Antibody side chains against a cytidine deaminase surface

A phenylalanine in a surface loop was the most distinctive residue of this site, its ring cradled by both chains of the starting antibody Fv. The target was the CMP/dCMP-type deaminase domain of cytidine deaminase from Actinobacillus succinogenes. Every structure here was predicted, and every verdict on binding came from scoring those models rather than from experiment.

Target sequence: THADPLVQAAADAAEQAYAPYSRALSGVALQVGTQSITGRYAENAAFNPSFLPLQCALNYRRLSGLSDVPVSRIVMAESQGGLSHRSITEQLAHSYLGLEIEYFAL

Starting design: VH: EVQLVESGGSVVQPGRALRLSCAASGIILNFFGMYWVRQAPGKGLEWLGYIKNFEGRTYYADSVKGRFTISRDNSKNTLYLQMNSLRIEDTAVYYCAKDVDYLELFDHNDEVWGQGTTVTVSS VL: QSVLTQPRSVSGSPGQSVTISCTGTSSDVERYDFRSWYQQHPGKAPKFMIYDVSKRASGVPDRFSGSKSGNTASLIISGLQAEDEADYYCSSVTSGDTLVFGGGTQLTVL

This is the structural model for those sequences.
């Protein structure tokens, strides 16, 4: 558990990630105005694309009609010892939002 | 705008190895599944293999399995095809392609293909 | 084996419509996951035209359309123009996590 609710939300999302092939668990929590939005890593087989937690969270933000509400924080939580999504998530956050991520090991 | 540029094609003798490169610009290559496809002179298209976005699992056509290896260097935004034990029948134009992207935030659903690099295997 | 069969050639006159078929050789539940159609002019790289069976790639005119029925995918080109003269390839994912292309169809516009 974590004192910061956004860190806890990211950790919970990471624990619910779907990673049957890589076992790499990661999750993201966004602060969107006064709300929080989470995303979890979703891994698909073969020719179906896998999605980073941040991609899932941003897509949900858009589908929820919150695209005009700024993202002020990005928190990422991730399992250790295997494939890491940290670097690519940092690149996505920087490219699309101009933000740094707050990273937490599970 | 997305561009893929293949390089490394040359004339080589049978049994030799060759590594092809596919340099990407306008995208972060690691976000996308990537293909290698070849076309022998006067022939149709032949899929060679695929590398998954992110976790990087690879899949190969039976014709090249065990001889060809697809890899990616994210720091150089470049995809590779390592071709070992080349045979005369590997003579072809080799293309890389970015798979269709279904996630709207990347603003591109289209496959993008390079213009190709030519490999000739002859003695 | 899990080959996609296309006619070797198809022809049509300017303004007419043609259909190019792409049929999986197995009629069994071993189903083809048809994906895309590509246009290739001589000496050029293939051009991505149709994805997800029926969706047009960016900039592709609406006279190009795709469909499928059973084990056959179809590319329909209406209002034929001279520049449509090219080779056309279909693609499908098959069982065993592989992708295959059809053998190609040469379209001649007479």
């Amino acid at each position: 558990t974590h004192a910061d609710p956004l860190v806890q939300a990211a950790a919970d999302a990471a624990e619910q990630a779907y990673a049957p092939y890589s076992r790499a668990l990661s999750g993201v929590a966004l602060q969107v105005g006064t709300q929080s939005i989470t995303g979890r890593y979703a891994e698909n087989a073969a020719f179906n694309p896998s999605f980073l937690p941040l991609q899932c969270a941003l897509n949900y933000r858009r589908l929820s009609g919150l695209s005009d509400v700024p993202v002020s924080r990005i928190v990422m939580a991730e399992s250790q010892g295997g494939l890491s999504h940290r670097s690519i998530t940092e690149q996505l956050a920087h490219s699309y939002l101009g933000l740094e991520i707050e990273y937490f090991a599970l | 705008e997305v561009q893929l540029v293949e390089s490394g094609g040359s004339v080589v003798q049978p049994g030799r190895a060759l590594r092809l490169s596919c340099a990407a610009s306008g995208i972060i290559l690691n976000f996308f599944g990537m293909y290698w496809v070849r076309q022998a002179p006067g022939k149709g298209l032949e899929w060679l293999g695929y590398i998954k976005n992110f976790e990087g699992r690879t899949y190969y056509a039976d014709s090249v399995k065990g001889r060809f290896t697809i890899s990616r260097d994210n720091s150089k935004n470049t995809l590779y095809l390592q071709m070992n034990s080349l045979r005369i029948e590997d003579t072809a134009v080799y293309y890389c392609a970015k798979d269709v992207d279904y996630l709207e935030l990347f603003d591109h659903n289209d496959e993008v293909w390079g213009q190709g690099t030519t490999v000739t295997v002859s003695s | 084996q899990s080959v996609l069969t296309q006619p070797r050639s198809v022809s049509g006159s300017p303004g007419q419509s043609v259909t190019i078929s792409c049929t999986g050789t197995s009629s069994d539940v071993e189903r083809y996951d048809f994906r895309s159609w590509y246009q290739q002019h001589p000496g050029k790289a293939p051009k991505f035209m149709i994805y997800d069976v029926s969706k047009r790639a960016s900039g592709v005119p609406d006279r190009f359309s795709g469909s499928k029925s059973g084990n056959t995918a179809s590319l329909i080109i209406s209002g034929l123009q001279a520049e449509d003269e090219a080779d056309y390839y279909c693609s499908s994912v098959t069982s065993g996590d592989t992708l295959v292309f059809g053998g190609g169809t040469q379209l001649t516009v007479l």

Numbering ran sequentially along each chain, not by an antibody scheme. Binder residues are marked VH or VL, and unmarked residues belong to the target. That phenylalanine, F47, lay against VH W47, VH Y50, VL V93 and VL L99. CDR-H2 followed the same target loop, while CDR-H1 and CDR-H3 reached helical residues such as Q55, I88 and L92. Each step was made from, and compared with, the best design so far, called the working design.

Step 1. The substitutions were VH F54->Y, VH Y59->R, VH F106->W and VL L99->T. VH F54 had nestled among S50, F51, L52, Q55 and I88, and VH Y59 had hydrogen-bonded to the A46 backbone. VH F106 had covered L92 and Y96, and VL L99 had touched F47. The variant ranked far lower and was dropped. No reliable complex emerged, and with several patches altered at once, no single cause could be assigned.

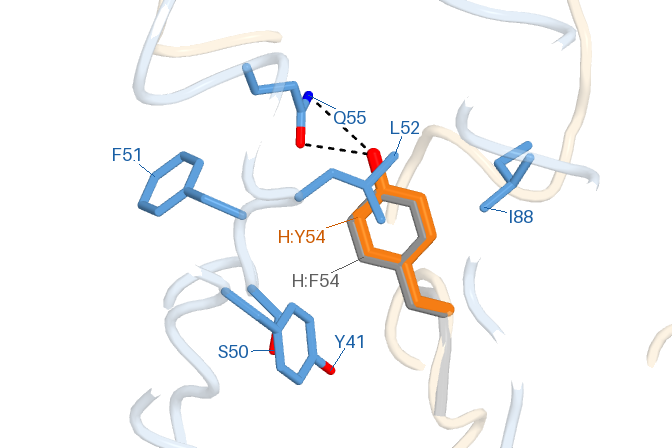
VH F54->Y near target S50, F51, L52, Q55 and I88, with the old side chain gray, the new one orange and target residues blue. Throughout, dashed lines are the polar contacts of just the one model drawn; some don't hold up in repeat predictions, and the text doesn't count them.

Step 2. VH R57->V replaced a CDR-H2 arginine that rested on Y21. This one substitution was predicted to diminish binding sharply and was discarded. The model no longer placed the antibody with confidence. Arginine can lay its long chain and flat, charged tip across an aromatic ring, and short, branched valine probably could not reach.

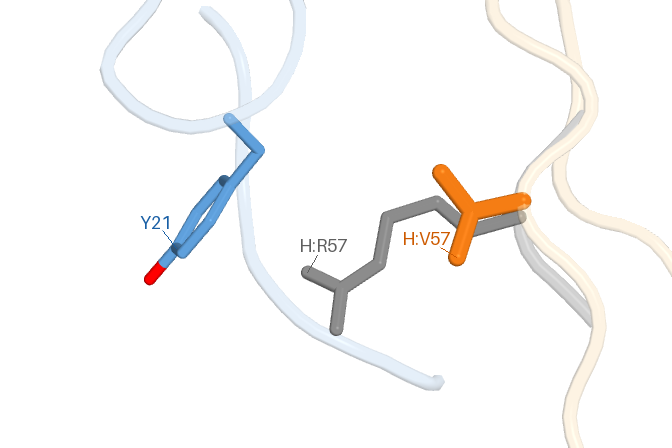
VH R57->V beside target Y21.

Step 3. VH F54->Y added a hydroxyl to the CDR-H2 ring seated among S50, F51, L52, Q55 and I88. It was expected to help and entered the working design. The tyrosine still pressed against S50, F51, L52 and I88, and now hydrogen-bonded to Q55. A mostly greasy hollow with an amide at its edge plausibly suited a ring with a polar tip. By itself, then, this substitution could not explain step 1.

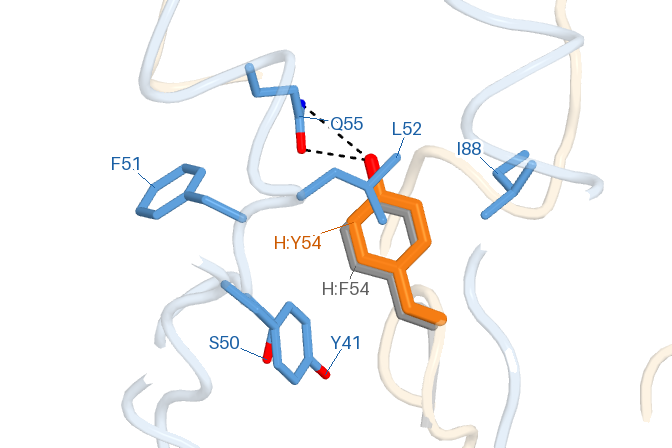
VH F54->Y among target Y41, S50, F51, L52, Q55 and I88.

Step 4. VH K52->W, VH Y54->F and VL G96->L came together. VH K52 had hydrogen-bonded to the backbone of N44, A46 and N48, VH Y54 had bonded to Q55, and VL G96 had grazed A46. Ranking far lower, the set was rejected. Its binding mode was uncertain. Phenylalanine had already been accommodated at VH 54, so suspicion fell more on the others, especially a tryptophan unable to mimic lysine's ammonium group among backbone carbonyls.

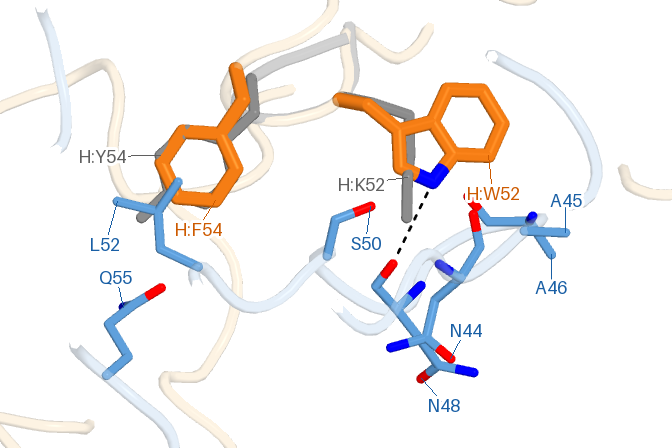
VH Y54->F and VH K52->W near target N44, A46, N48, S50 and Q55.

Step 5. VL D97->E lengthened an acidic CDR-L3 residue that only brushed A46 and F47. Predicted binding was essentially unchanged, and the aspartate stayed. The glutamate just skimmed F47, suggesting that neither acid contributed much at this rim.

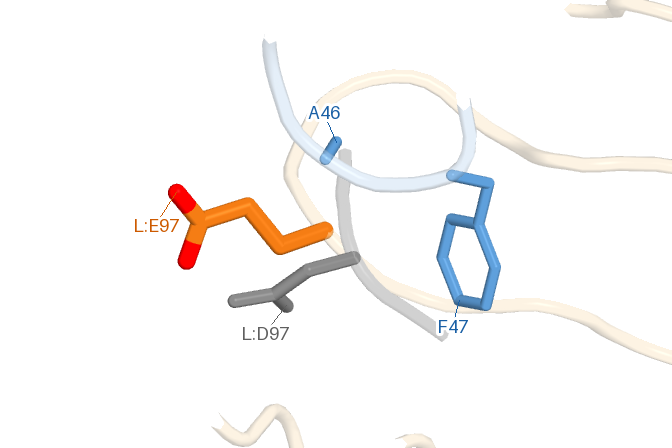
VL D97->E beside target A46 and F47.

Step 6. Next came VH N30->V, VH Y54->E and VH E104->D. VH N30 had leaned on I88, VH Y54 had filled the hollow by F51 and L52, and VH E104 had hardly reached R62. Together they were expected to hurt badly and were not kept. No dependable structure resulted. Putting a charge in place of a ring among hydrophobic neighbors was the likeliest cost, though it was not tested alone.

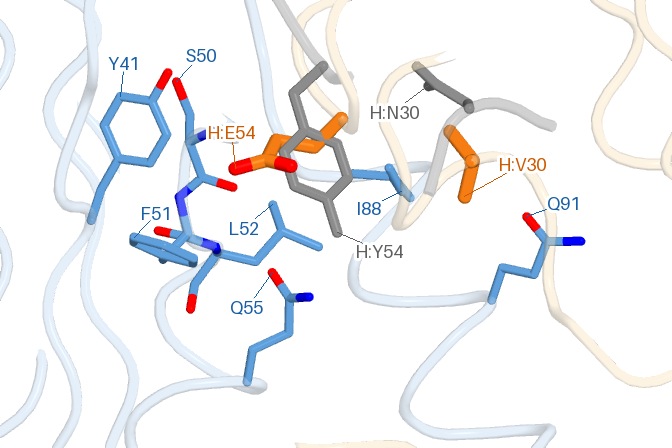
VH Y54->E and VH N30->V near target F51, L52, Q55, I88 and Q91.

Step 7. This variant combined VH L103->K, VH F106->N, VL D97->M and VL L99->F. VH L103 had contacted F51, Q55 and N59, with its backbone bonded to R62, and VH F106 had touched L92. VL D97 had sat at the rim and VL L99 against F47. The design ranked much lower, so the working design stood. The complex could not be modelled convincingly. Polar groups on greasy patches, or crowding around F47, might have been responsible.

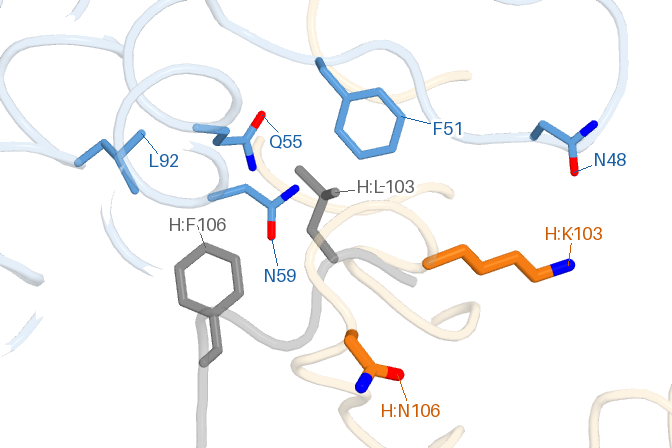
VH L103->K and VH F106->N near target F51, Q55, N59 and L92.

Step 8. VH N30->L, VH L103->W, VH F106->Q and VL T98->V changed residues that had met, respectively, I88, the F51, Q55 and N59 patch, L92, and the very edge of F47. The ranking held about level, and nothing was adopted. VH L30 still touched I88 and VL V98 remained marginal. VH W103 spread over F51, Q55, L58, L92 and Y96 and bonded to the Q55 backbone, but VH Q106 only grazed Y96. VH Y54 also left I88, and VH L105 left Q55. Gains and losses may have cancelled.

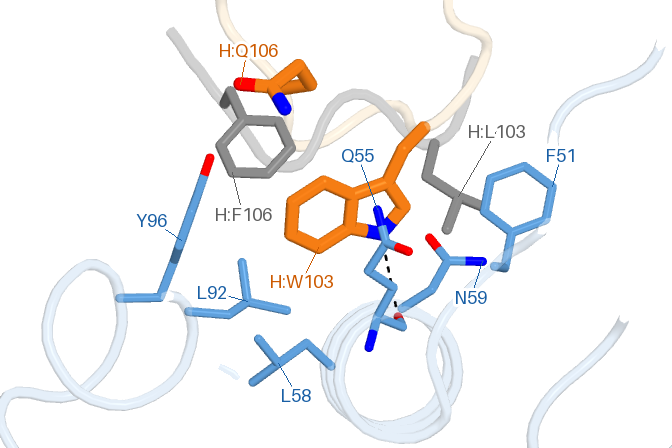
VH L103->W and VH F106->Q with target F51, Q55, L58, L92 and Y96.

Step 9. The substitutions were VH I28->Q, VH Y54->H and VL T98->S. VH I28 had lain against Q91, VH Y54 had occupied its hollow, and VL T98 had scarcely met F47. They were predicted to diminish binding greatly and were set aside. No trustworthy placement was found. The smaller, more polar histidine may have filled the hollow poorly, but the other changes could not be excluded.

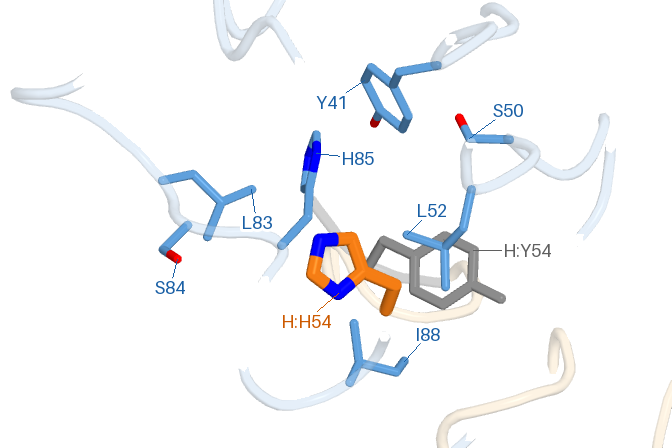
VH Y54->H near target Y41, S50, L52, L83 and I88.

Step 10. VH F31->L, VH N53->T and VH L105->F were made together. VH F31 had covered I88, Q91 and L92, VH N53 had bonded to the S50 backbone, and VH L105 had touched Q55, L58 and Y96. The trio ranked higher and was carried forward. VH L31 retained only I88, VH T53 hardly met S50, and VH F105 lay on Q55 and L58. Elsewhere, VH F106 gained Y96 and VH K52 gained A45, while VH E55 lost its bond to S50. A broader ring against the helix might have outweighed the losses, but the contacts gave no clear explanation.

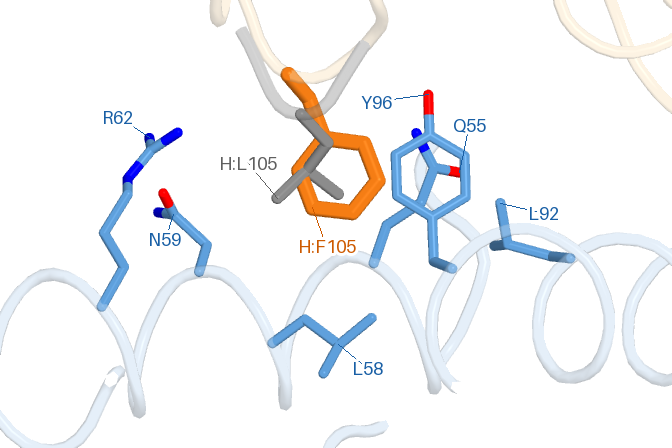
VH L105->F with target Q55, L58, N59, L92 and Y96.

Step 11. VH Y50->K, VH R57->L and VH Y102->N replaced residues that had flanked F47, rested on Y21 and brushed P49, respectively. The combination was expected to hurt severely and went no further. The antibody's position became uncertain. Losing the arginine echoed step 2, and a lysine in place of a ring beside F47 may have added to the damage.

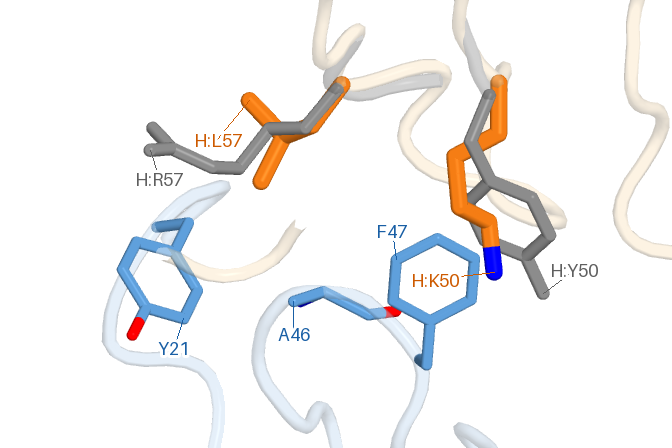
VH Y50->K and VH R57->L, laid onto the earlier design's pose, near target Y21, A46 and F47.

Step 12. This step introduced VH L103->F, VH F105->G, VL G96->L and VL D97->I. VH L103 had by then rested on F51 and VH F105 on Q55 and L58, while both VL residues had skimmed A46 and F47. It ranked lower and was not retained. VH F103 took over Q55 and L58 but left F51, and VH G105 barely reached R62. VL I97 settled on A46, and VL L96 stayed peripheral. One ring probably could not do the work of both former CDR-H3 side chains.

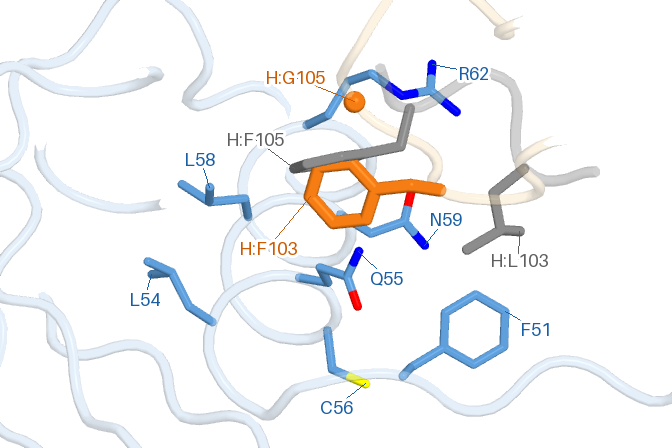
VH L103->F and VH F105->G with target F51, Q55, L58 and R62.

Step 13. The next set was VH L31->R, VH Y50->D, VH Y59->S and VL T98->P. VH L31 had touched I88, VH Y50 had bordered F47, VH Y59 had lain on A46 and bonded to its backbone, and VL T98 had grazed F47. Predicted binding fell steeply, and the set was abandoned. No credible complex remained. Charges facing I88 and F47 and the loss of both tyrosine rings were all plausible causes.

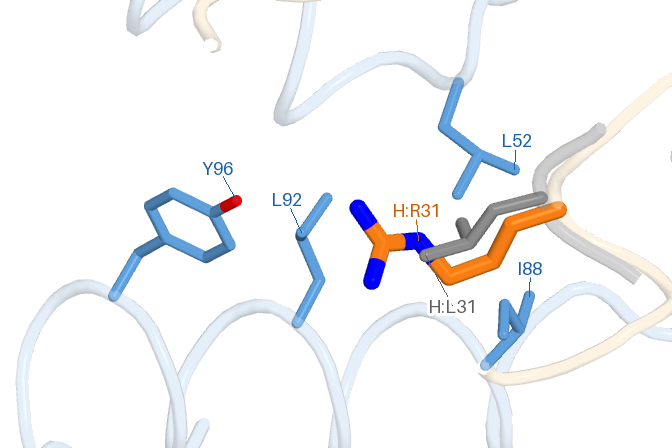
VH L31->R, laid onto the earlier design's pose, near target L52, I88, L92 and Y96.

Step 14. VH L103->Q put an amide where leucine had rested on F51. The variant ranked far lower, and the leucine stayed. Glutamine still touched F51, and VH K52 lost contact with A45. A polar group may have suited the ring less well, but such modest changes did not explain the size of the drop.

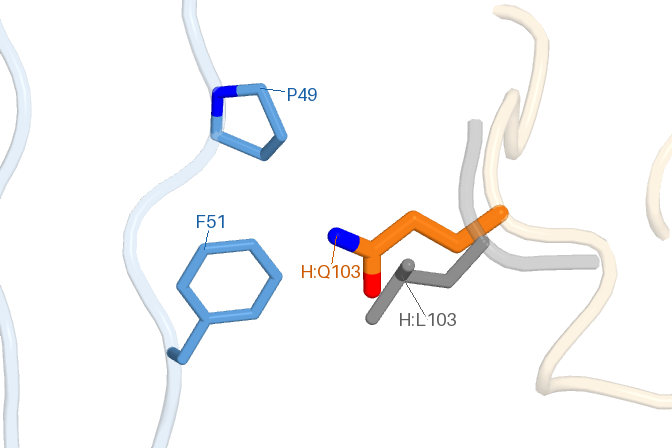
VH L103->Q beside target P49 and F51.

Step 15. VH L31->F, VH T53->N, VH L103->Q and VL D33->N were combined. VH L31 had touched I88, VH T53 had skimmed S50, VH L103 had rested on F51, and VL D33 had made no lasting contact. The set was predicted to boost binding and became the working design. The restored VH F31 covered I88 and L92, and the restored VH N53 lay on P49 and S50, bonding to the S50 backbone. VH Q103 kept F51, and VL N33 stayed clear of the target. VH E55 regained its S50 bond and VH F105 reached L92, although VH K52 lost A45 and its A46 bond. The glutamine's effect apparently depended on its surroundings, and no single substitution could be credited.

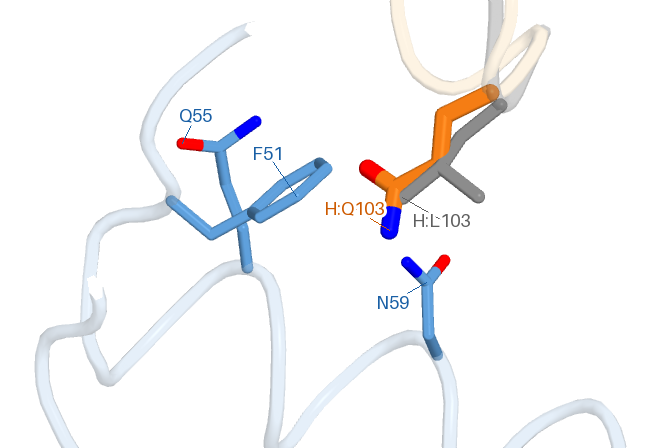
VH L103->Q with target F51, Q55 and N59.

Step 16. VH N53->F exchanged the asparagine lying on P49 and bonded to the S50 backbone for a ring. It was expected to hurt considerably and was rejected. The phenylalanine touched S50 without a hydrogen bond. VH K52 traded its S50 bond for one to the A46 backbone, VH Y54 left F51, and VH E55 left E43. Since threonine had also lacked the backbone bond in step 10, bulk that displaced neighboring residues probably mattered too.

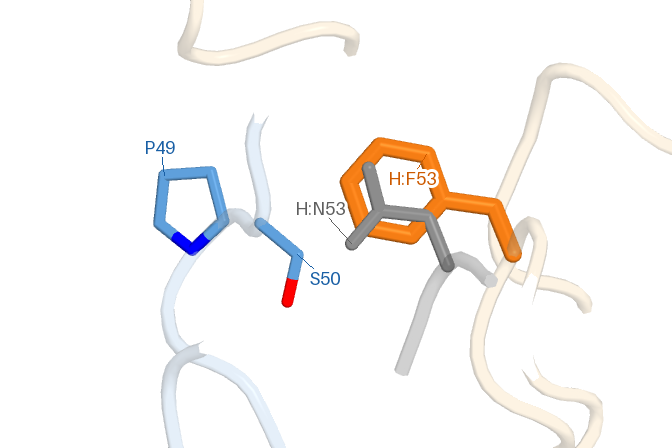
VH N53->F beside target P49 and S50.

The design from step 15 was the best overall. It ranked far higher than the start, with a confidently predicted interface, and carried VH F54->Y, VH L103->Q, VH L105->F and VL D33->N.

Final design: VH: EVQLVESGGSVVQPGRALRLSCAASGIILNFFGMYWVRQAPGKGLEWLGYIKNYEGRTYYADSVKGRFTISRDNSKNTLYLQMNSLRIEDTAVYYCAKDVDYQEFFDHNDEVWGQGTTVTVSS VL: QSVLTQPRSVSGSPGQSVTISCTGTSSDVERYNFRSWYQQHPGKAPKFMIYDVSKRASGVPDRFSGSKSGNTASLIISGLQAEDEADYYCSSVTSGDTLVFGGGTQLTVL

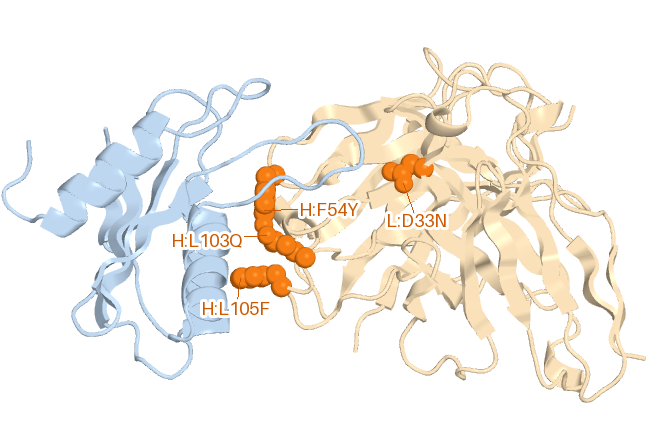
The whole final complex, with the target pale blue, the binder pale orange and side chains that differ from the start as orange spheres.

Along the target's loops, the predictions favored precise CDR-H2 chemistry. The clearest preferences, each tested alone, were tyrosine at VH 54 to fill the hollow and bond to Q55, arginine at VH 57 against Y21, and compact asparagine over phenylalanine at VH 53. VH K52 and VH Y59 supplied backbone hydrogen bonds, while VH W47, VH Y50, VL V93 and VL L99 gave F47 a hydrophobic cradle, though none of these was tested separately.

On the helices, the favored design used aromatic rings: VH F31 on I88 and L92, VH F105 across Q55, L58, N59, L92 and Y96, and VH F106 on Y96. VH 103 was sensitive to context, and lengthening the acid at VL 97 made little difference. The predictions argued against shortening VH R57 or putting a bulky ring at VH 53. Less directly, they discouraged replacing VH K52, removing the VH 105 side chain, and placing charges against F47, I88 or the hollow beside F51 and L52.